# Binding the strand edge and acidic flank of a UPF0260 protein

How can a small protein grip a surface where nonpolar side chains lie scattered among carboxylates? The site on the bacterial UPF0260 protein J7S20_10670 combines an exposed strand edge with acidic loops and a short helix, and any polar group buried there must give up water.

Target: MSDRFWEGDTRLDQLDRAQWEALCDGCGKCCLHKLEDADTGALAATNVACRLLDTEAARCRDYRHRHAHVPDCIRLTPRDAATFRWLPSTCAYRLRAEGKPLPDWHYLVCGDREAVHRAGESTRGWTVSEDEAEDLEHHMTDREL

Starting 64-residue minibinder: QNHKIPGHRQRMDVEKVLSVFREKVRKYGLDIDVDRKFEIAKNILGLSPMEAYRLILRDIRAAQ

The two are predicted to dock like this:
């Protein structure tokens, strides 16, 4: 209560490790594979998730050692949060880096970790593991990244 | 050698996307000319390949 670090003018570089990790909404969308237009850099979302993501739980199965298995996994710093175009538009890190409020369904706002899933803003219910997917071009979606 | 791109990004294969769309149209018996729609999107509307693909994908999904 005394530390509403997800509101106001608090900058991402002012967060301690526990606050940084708590900011994540648990959506899992940054773990989805994306197709990039070579000419423009524009991104299209796919419904294919990294092999480490449990798509129903929307959690990495080995978060601590994820880069040992998946070298291209995102490495997010406060400096990068406002510039990475491959972060979801609803990502808490992106929103706060841009000075925007967290959505009403974010558990820090509403107190309910299931709200992101009910809002349709997580990987739950529409994504598949890369271990079970065809080439990414078969899995394009018109969902906003 | 292909280097992995951070954030689970991969370059789009334009011809493969069109092939996938043609296959979907055939599979579902849709009355959609993918190649014509792509040419119109690019050459008349001036859309990028990505914009063109999203437009065509929406048409396919609406027709299913």

All structures and effects on binding described here come from computational prediction, not laboratory experiments.

At the start, binder residues His8 to Met12 run alongside target Lys34 to Glu36. The binder's first helix meets target Asp135 to Met140, while its third reaches from target Asp37 to Asp142. Each step is compared with the baseline, the best design so far.

## The strand and its neighbours

Step 1. Would R9Y/R61N be considered an affinity-maturing change?

Result: No, predicted affinity stays about flat, and the baseline stands. On the binder's strand, Tyr9 keeps arginine's packing against target Lys34, Leu43 and Trp86 but gives up the salt bridge to Glu36. In the third helix, binder Asn61 loses the bridge to target Asp142. Neither charge pair appears essential.

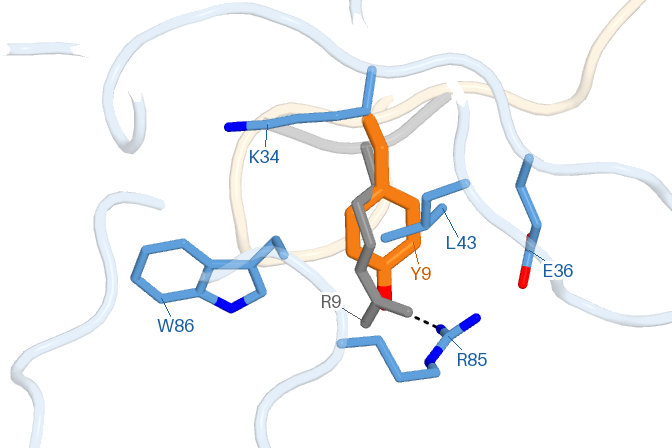
R9Y beside target Lys34, Glu36, Leu43 and Trp86, with the old side chain gray, the new one orange and target residues blue. Here and below, any dashes link polar atoms that lie close in one sampled model; the description keeps to bonds found in a majority of the models.

Step 2. Does M12Y/L57S confer improved recognition of the target?

Result: No, predicted recognition worsens. In the baseline, the binder's loop residue Met12 rests on target Leu35 and Asp37, and its third-helix Leu57 on target Met140 and Thr141. The variant cannot be placed reliably. Tyrosine may crowd the first patch, or serine may leave the second uncovered.

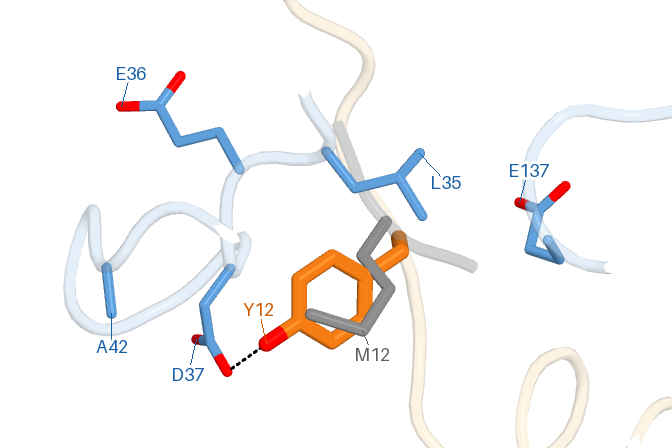
M12Y near target Leu35, Glu36, Asp37 and Glu137.

Step 3. Would R9E disrupt binding to the target?

Result: Yes, modelled binding is disrupted. Binder Arg9 pairs with target Glu36, whereas the glutamate variant has no dependable placement. Since tyrosine was tolerated in step 1, repulsion from Glu36 or poorer packing on target Leu43 and Trp86 is a likelier cause than the missing salt bridge.

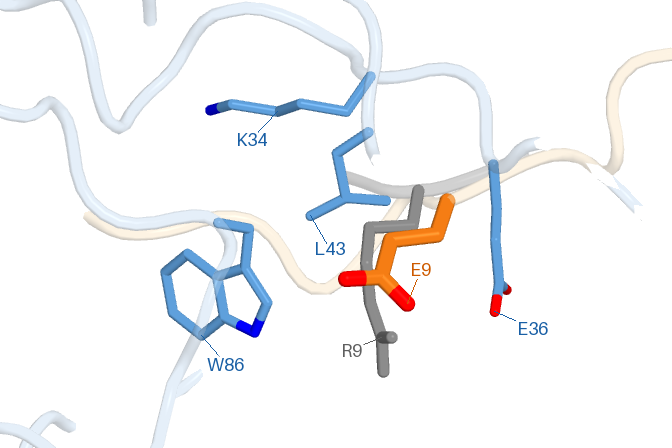
R9E with target Lys34, Glu36, Leu43 and Trp86.

Step 4. Does binding get worse or better with R9H/V17K?

Result: Far worse, the prediction says. No trustworthy bound arrangement emerges. Histidine may fall short of the surface that binder Arg9 covers, while lysine puts a long, charged chain where the first helix's compact Val17 meets target Glu137 and Met140. Either mutation could be responsible.

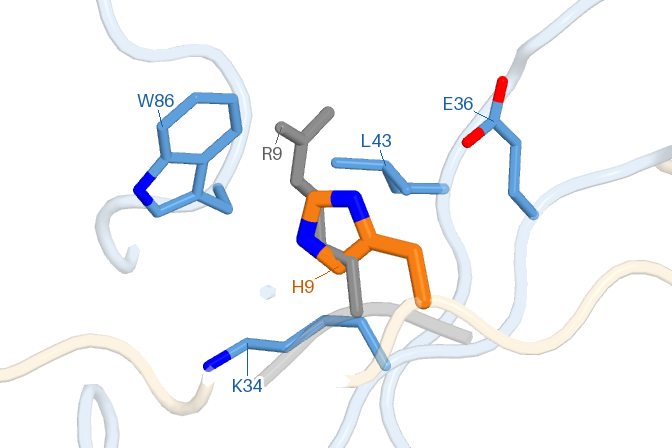
R9H with target Lys34, Glu36, Leu43 and Trp86.

Step 5. Is N2D/K16E bad news for binding?

Result: Yes, it is bad news for predicted binding. The binder's loop residue Asn2 has no lasting target contact, but its first-helix Lys16 forms a salt bridge with target Asp135 and lies against Glu137. The variant's position is uncertain, though reversing a charge beside two acids plausibly causes repulsion.

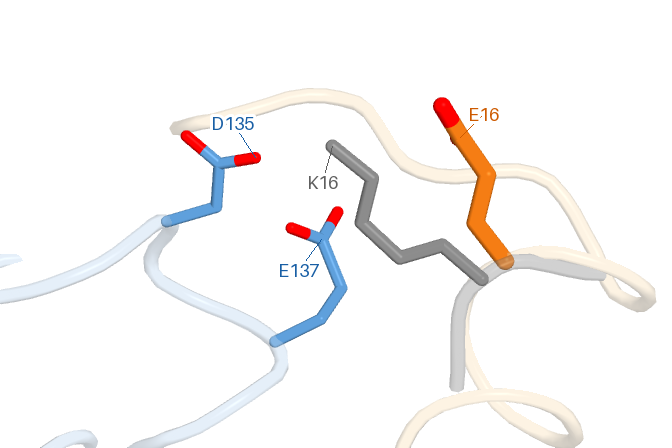
K16E near target Asp135 and Glu137, with the variant laid onto the earlier design's pose.

Step 6. Does the H8D/Q10L variant bind more tightly than the baseline does?

Result: No, it is expected to bind less tightly. Binder His8 nestles against target Cys31, His33 and Cys50, and binder Gln10 pairs its backbone with target Lys34 and Glu36. The new contacts cannot be established, and either mutation might unsettle the strand.

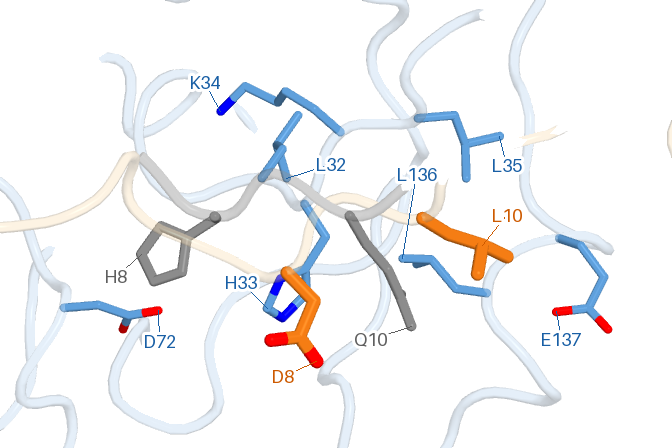
H8D/Q10L among target His33, Lys34, Asp72 and Leu136.

## The leading loop and the helix faces

Step 7. Would I5V/E23Q count as affinity maturation?

Result: No, computed affinity is about level. The binder's loop residue Ile5 only grazes target Asp72, and the smaller valine makes no steady contact. Binder position 23, in the first helix, brushes target His138 as either residue. Binder Arg9 loses its bridge to target Glu36, again without evident cost.

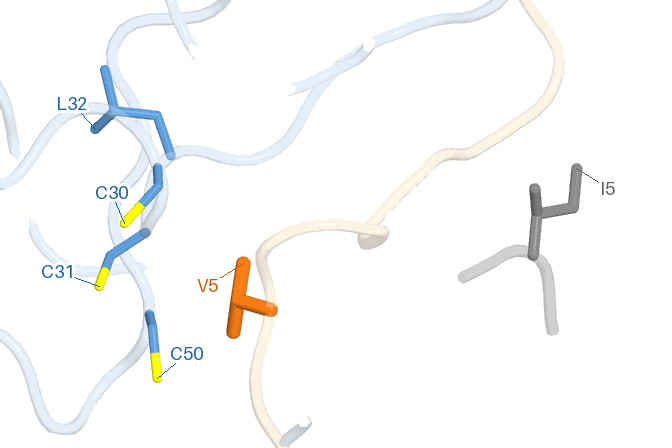
I5V with target Cys30, Cys31, Leu32 and Cys50, the old binder laid onto the new pose.

Step 8. Does E23Q alone improve recognition of the target?

Result: No, predicted recognition is essentially unaffected. Acid and amide both skim target His138, suggesting that charge matters little at this edge. Binder Met12 slips off target Asp37 with no apparent penalty. The starting design remains the baseline.

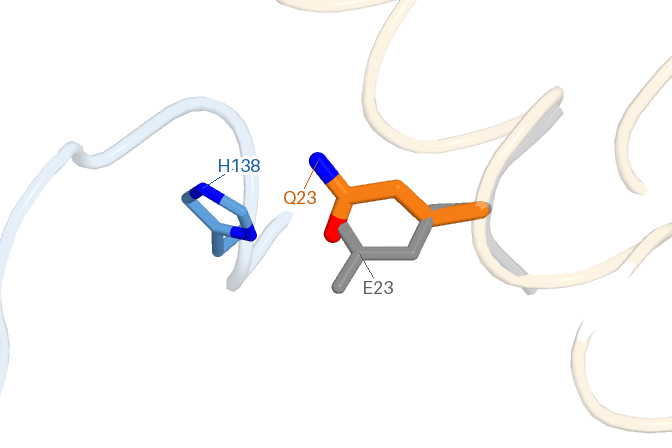
E23Q beside target His138.

Step 9. Would I5L/Y53F disrupt binding?

Result: No, it greatly enhances predicted binding and becomes the baseline. Binder Leu5 lightly touches target Glu36 and Asp72, while Phe53, in the binder's third helix, retains tyrosine's contact with target Met140. Removing a hydroxyl may suit that nonpolar neighbour, but neither mutation is tested alone. Elsewhere, binder His8 gains a hydrogen bond to target Asp72, and binder Met50 and Arg58 gain packing against target Glu36 and Asp142, respectively.

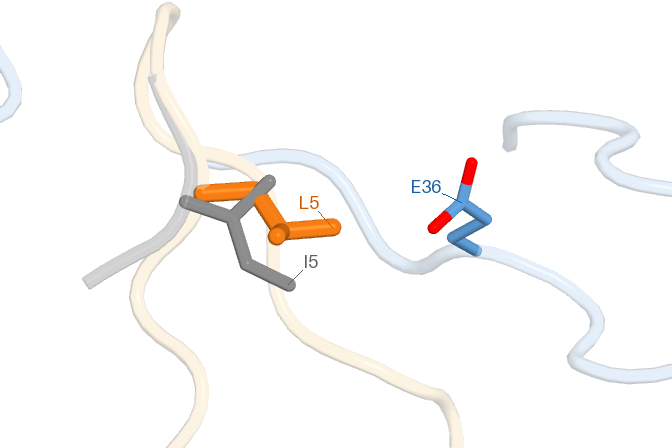
I5L near target Glu36.

## The paired backbones and adjoining packing

Step 10. Is binding worse or better with H8P?

Result: Worse, according to the model. Binder His8 fits against target Cys31, His33, Cys50 and Asp72 and pairs with the Lys34 backbone; proline holds none of these contacts. Lacking both the imidazole and a backbone NH, it is probably ill suited to this strand. Binder Gly7 also loses its hydrogen bond to target Lys34.

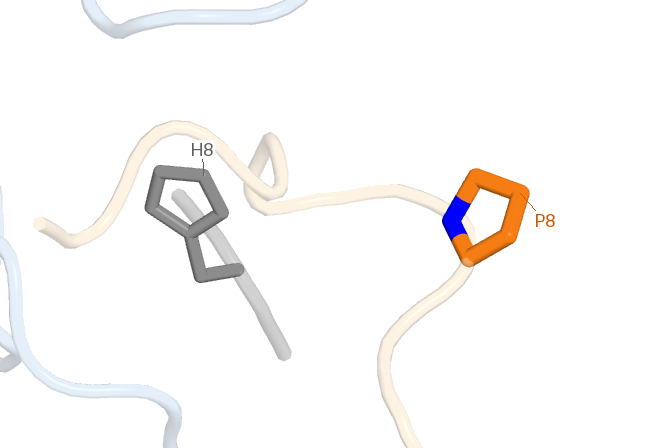
H8P, with the old binder laid onto the new pose and no target residue close enough to draw.

Step 11. Does G7K/L57N spell bad news for binding?

Result: Yes, very bad news in the prediction. The binder's loop residue Gly7 makes backbone hydrogen bonds to target Lys34 and Asp72, whereas lysine merely grazes Asp72. Binder Asn57 surrenders leucine's packing on target Met140 and Thr141, and the binder shifts. Glycine's backbone freedom, leucine's nonpolar bulk, or both may be needed.

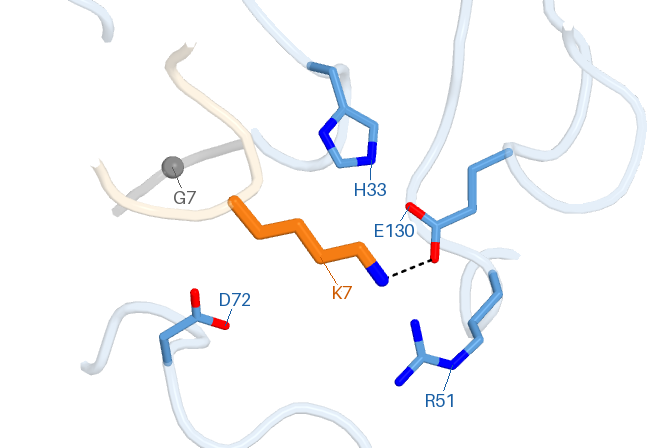
G7K with target His33, Arg51, Asp72 and Glu130, the old binder laid onto the new pose.

Step 12. Does the H8T/M50Y variant hold the target more tightly than the baseline does?

Result: No, less tightly, as modelled. Binder Thr8 scarcely reaches target His33 and Lys34, losing histidine's packing and hydrogen bonds. In the third helix, binder Tyr50 keeps target Asp37 and Ala44 and reaches Met140, but loses methionine's contacts with Leu35, Glu36, Ala42 and Leu43. The binder moves, perhaps because threonine is too short or the ring too rigid.

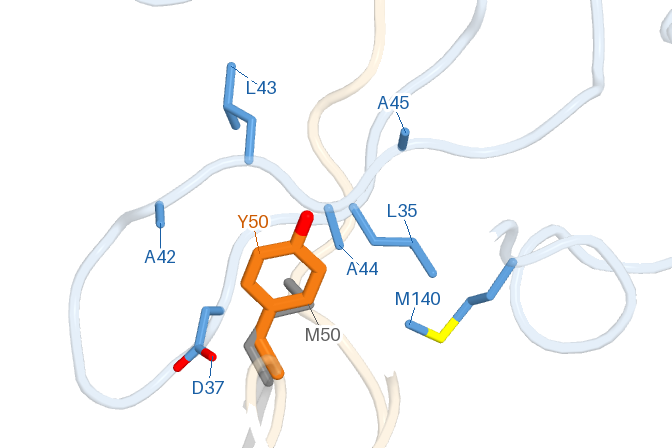
M50Y among target Leu35, Asp37, Ala44 and Met140.

Step 13. Would Q10L alone mature affinity?

Result: No, it sharply erodes predicted affinity. Like glutamine, binder Leu10 touches target Leu136 and pairs with the Glu36 backbone. However, the binder shifts, and its residues 7, 8 and 10 all lose backbone hydrogen bonds to target Lys34. The glutamine side chain may help align the strand, though the contacts do not reveal how.

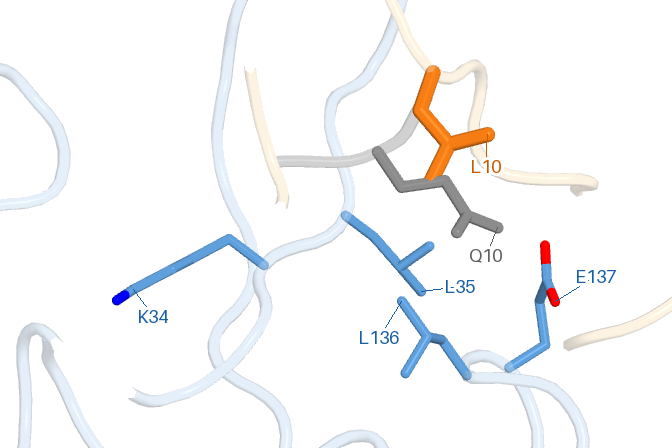
Q10L beside target Lys34, Leu35, Leu136 and Glu137.

Step 14. Does M12H/F53L confer better recognition of the target?

Result: No, computed recognition worsens. Binder His12 stays on target Leu35 and trades contact with Asp37 for a hydrogen bond to Glu137. Binder Leu53 still meets target Met140. Yet the binder repositions, and its Gly7 loses both backbone bonds. The new polar contact may pull the loop aside, or leucine may fill space less well than phenylalanine.

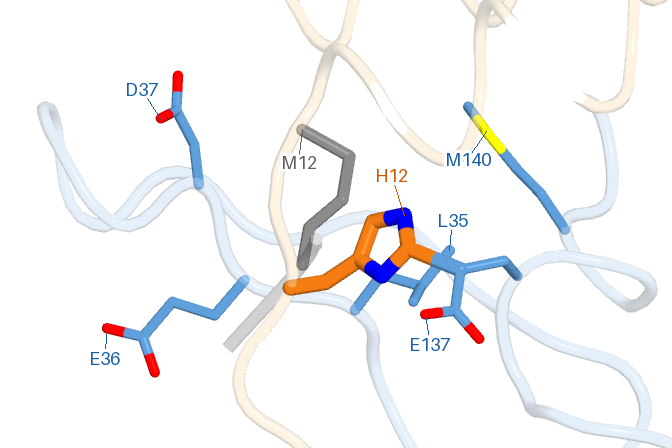
M12H among target Leu35, Asp37, Glu137 and Met140.

## Along the third helix

Step 15. Would P49H disrupt binding to the target?

Result: Yes, predicted binding suffers. Binder Pro49 hardly touches target Asp37, whereas histidine packs against target Asp39 and hydrogen-bonds to it. Meanwhile, binder Met50 loses target Glu36, and binder Arg54 its bond to target Leu43. Proline's rigidity may help seat the helix and be worth more than the added hydrogen bonds.

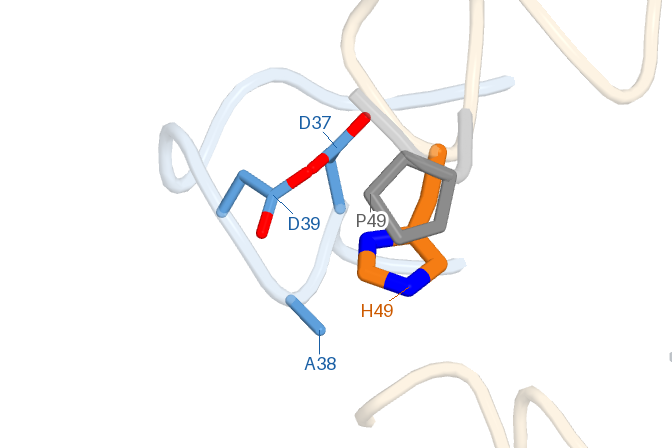
P49H beside target Asp37, Ala38 and Asp39.

Step 16. Does binding get worse or better with R54L?

Result: Better, by prediction, and the mutation is kept. Binder Arg54 hydrogen-bonds to the backbone of target Leu43; leucine only brushes target Ala44, Met140, Thr141 and Asp142. Binder Arg58 also loses a salt bridge to target Asp142, so the contacts do not explain the gain. Possibly leucine costs less to remove from water.

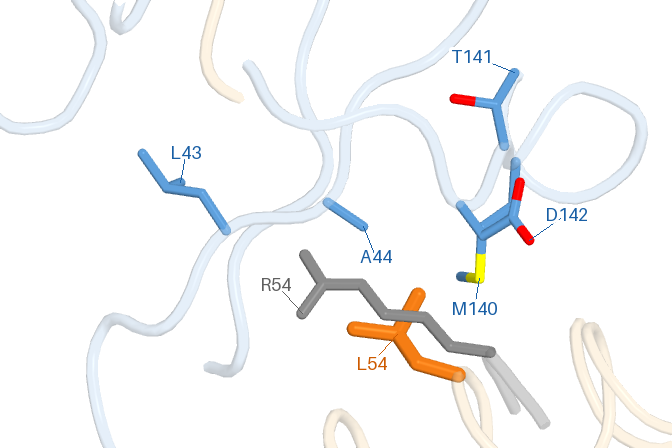
R54L among target Leu43, Ala44, Met140, Thr141 and Asp142.

## The whole interface

The best design carries I5L/Y53F/R54L. It is predicted to bind far better than the start, with a confidently modelled interface.

Final sequence: QNHKLPGHRQRMDVEKVLSVFREKVRKYGLDIDVDRKFEIAKNILGLSPMEAFLLILRDIRAAQ

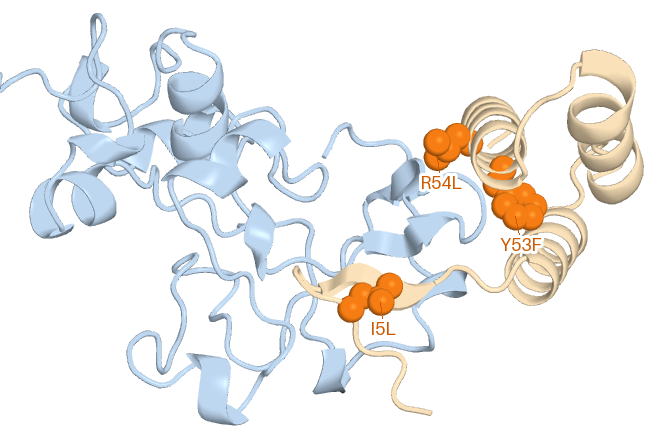
The whole final complex, with the target pale blue, the binder pale orange and side chains that differ from the start as orange spheres.

The predictions favor a binder strand paired with target Lys34 and Glu36. On the binder, that means flexible Gly7, His8 for both packing and hydrogen bonding, polar Gln10, and pliable Met12 against target Leu35. Binder position 9 appears to suit a large side chain, arginine or tyrosine, across target Leu43 and Trp86.

On the binder's helices, they favor nonpolar Val17 and Leu57 around target Met140, and flexible Met50 over target Leu35 and Ala42 to Ala44. Binder Lys16 complements target Asp135. Leucine is preferred to arginine at binder position 54, and Leu5 and Phe53 are favored as a pair, while the charges at 23 and 61 look dispensable.

The predictions argue against acids at binder positions 9 and 16, proline at 8, leucine at 10, histidine at 49, and small polar residues at 57, although the evidence at 16 and 57 comes only from paired mutations. Above all, they favor preserving the backbone pairing and nonpolar packing over adding hydrogen bonds at the rim.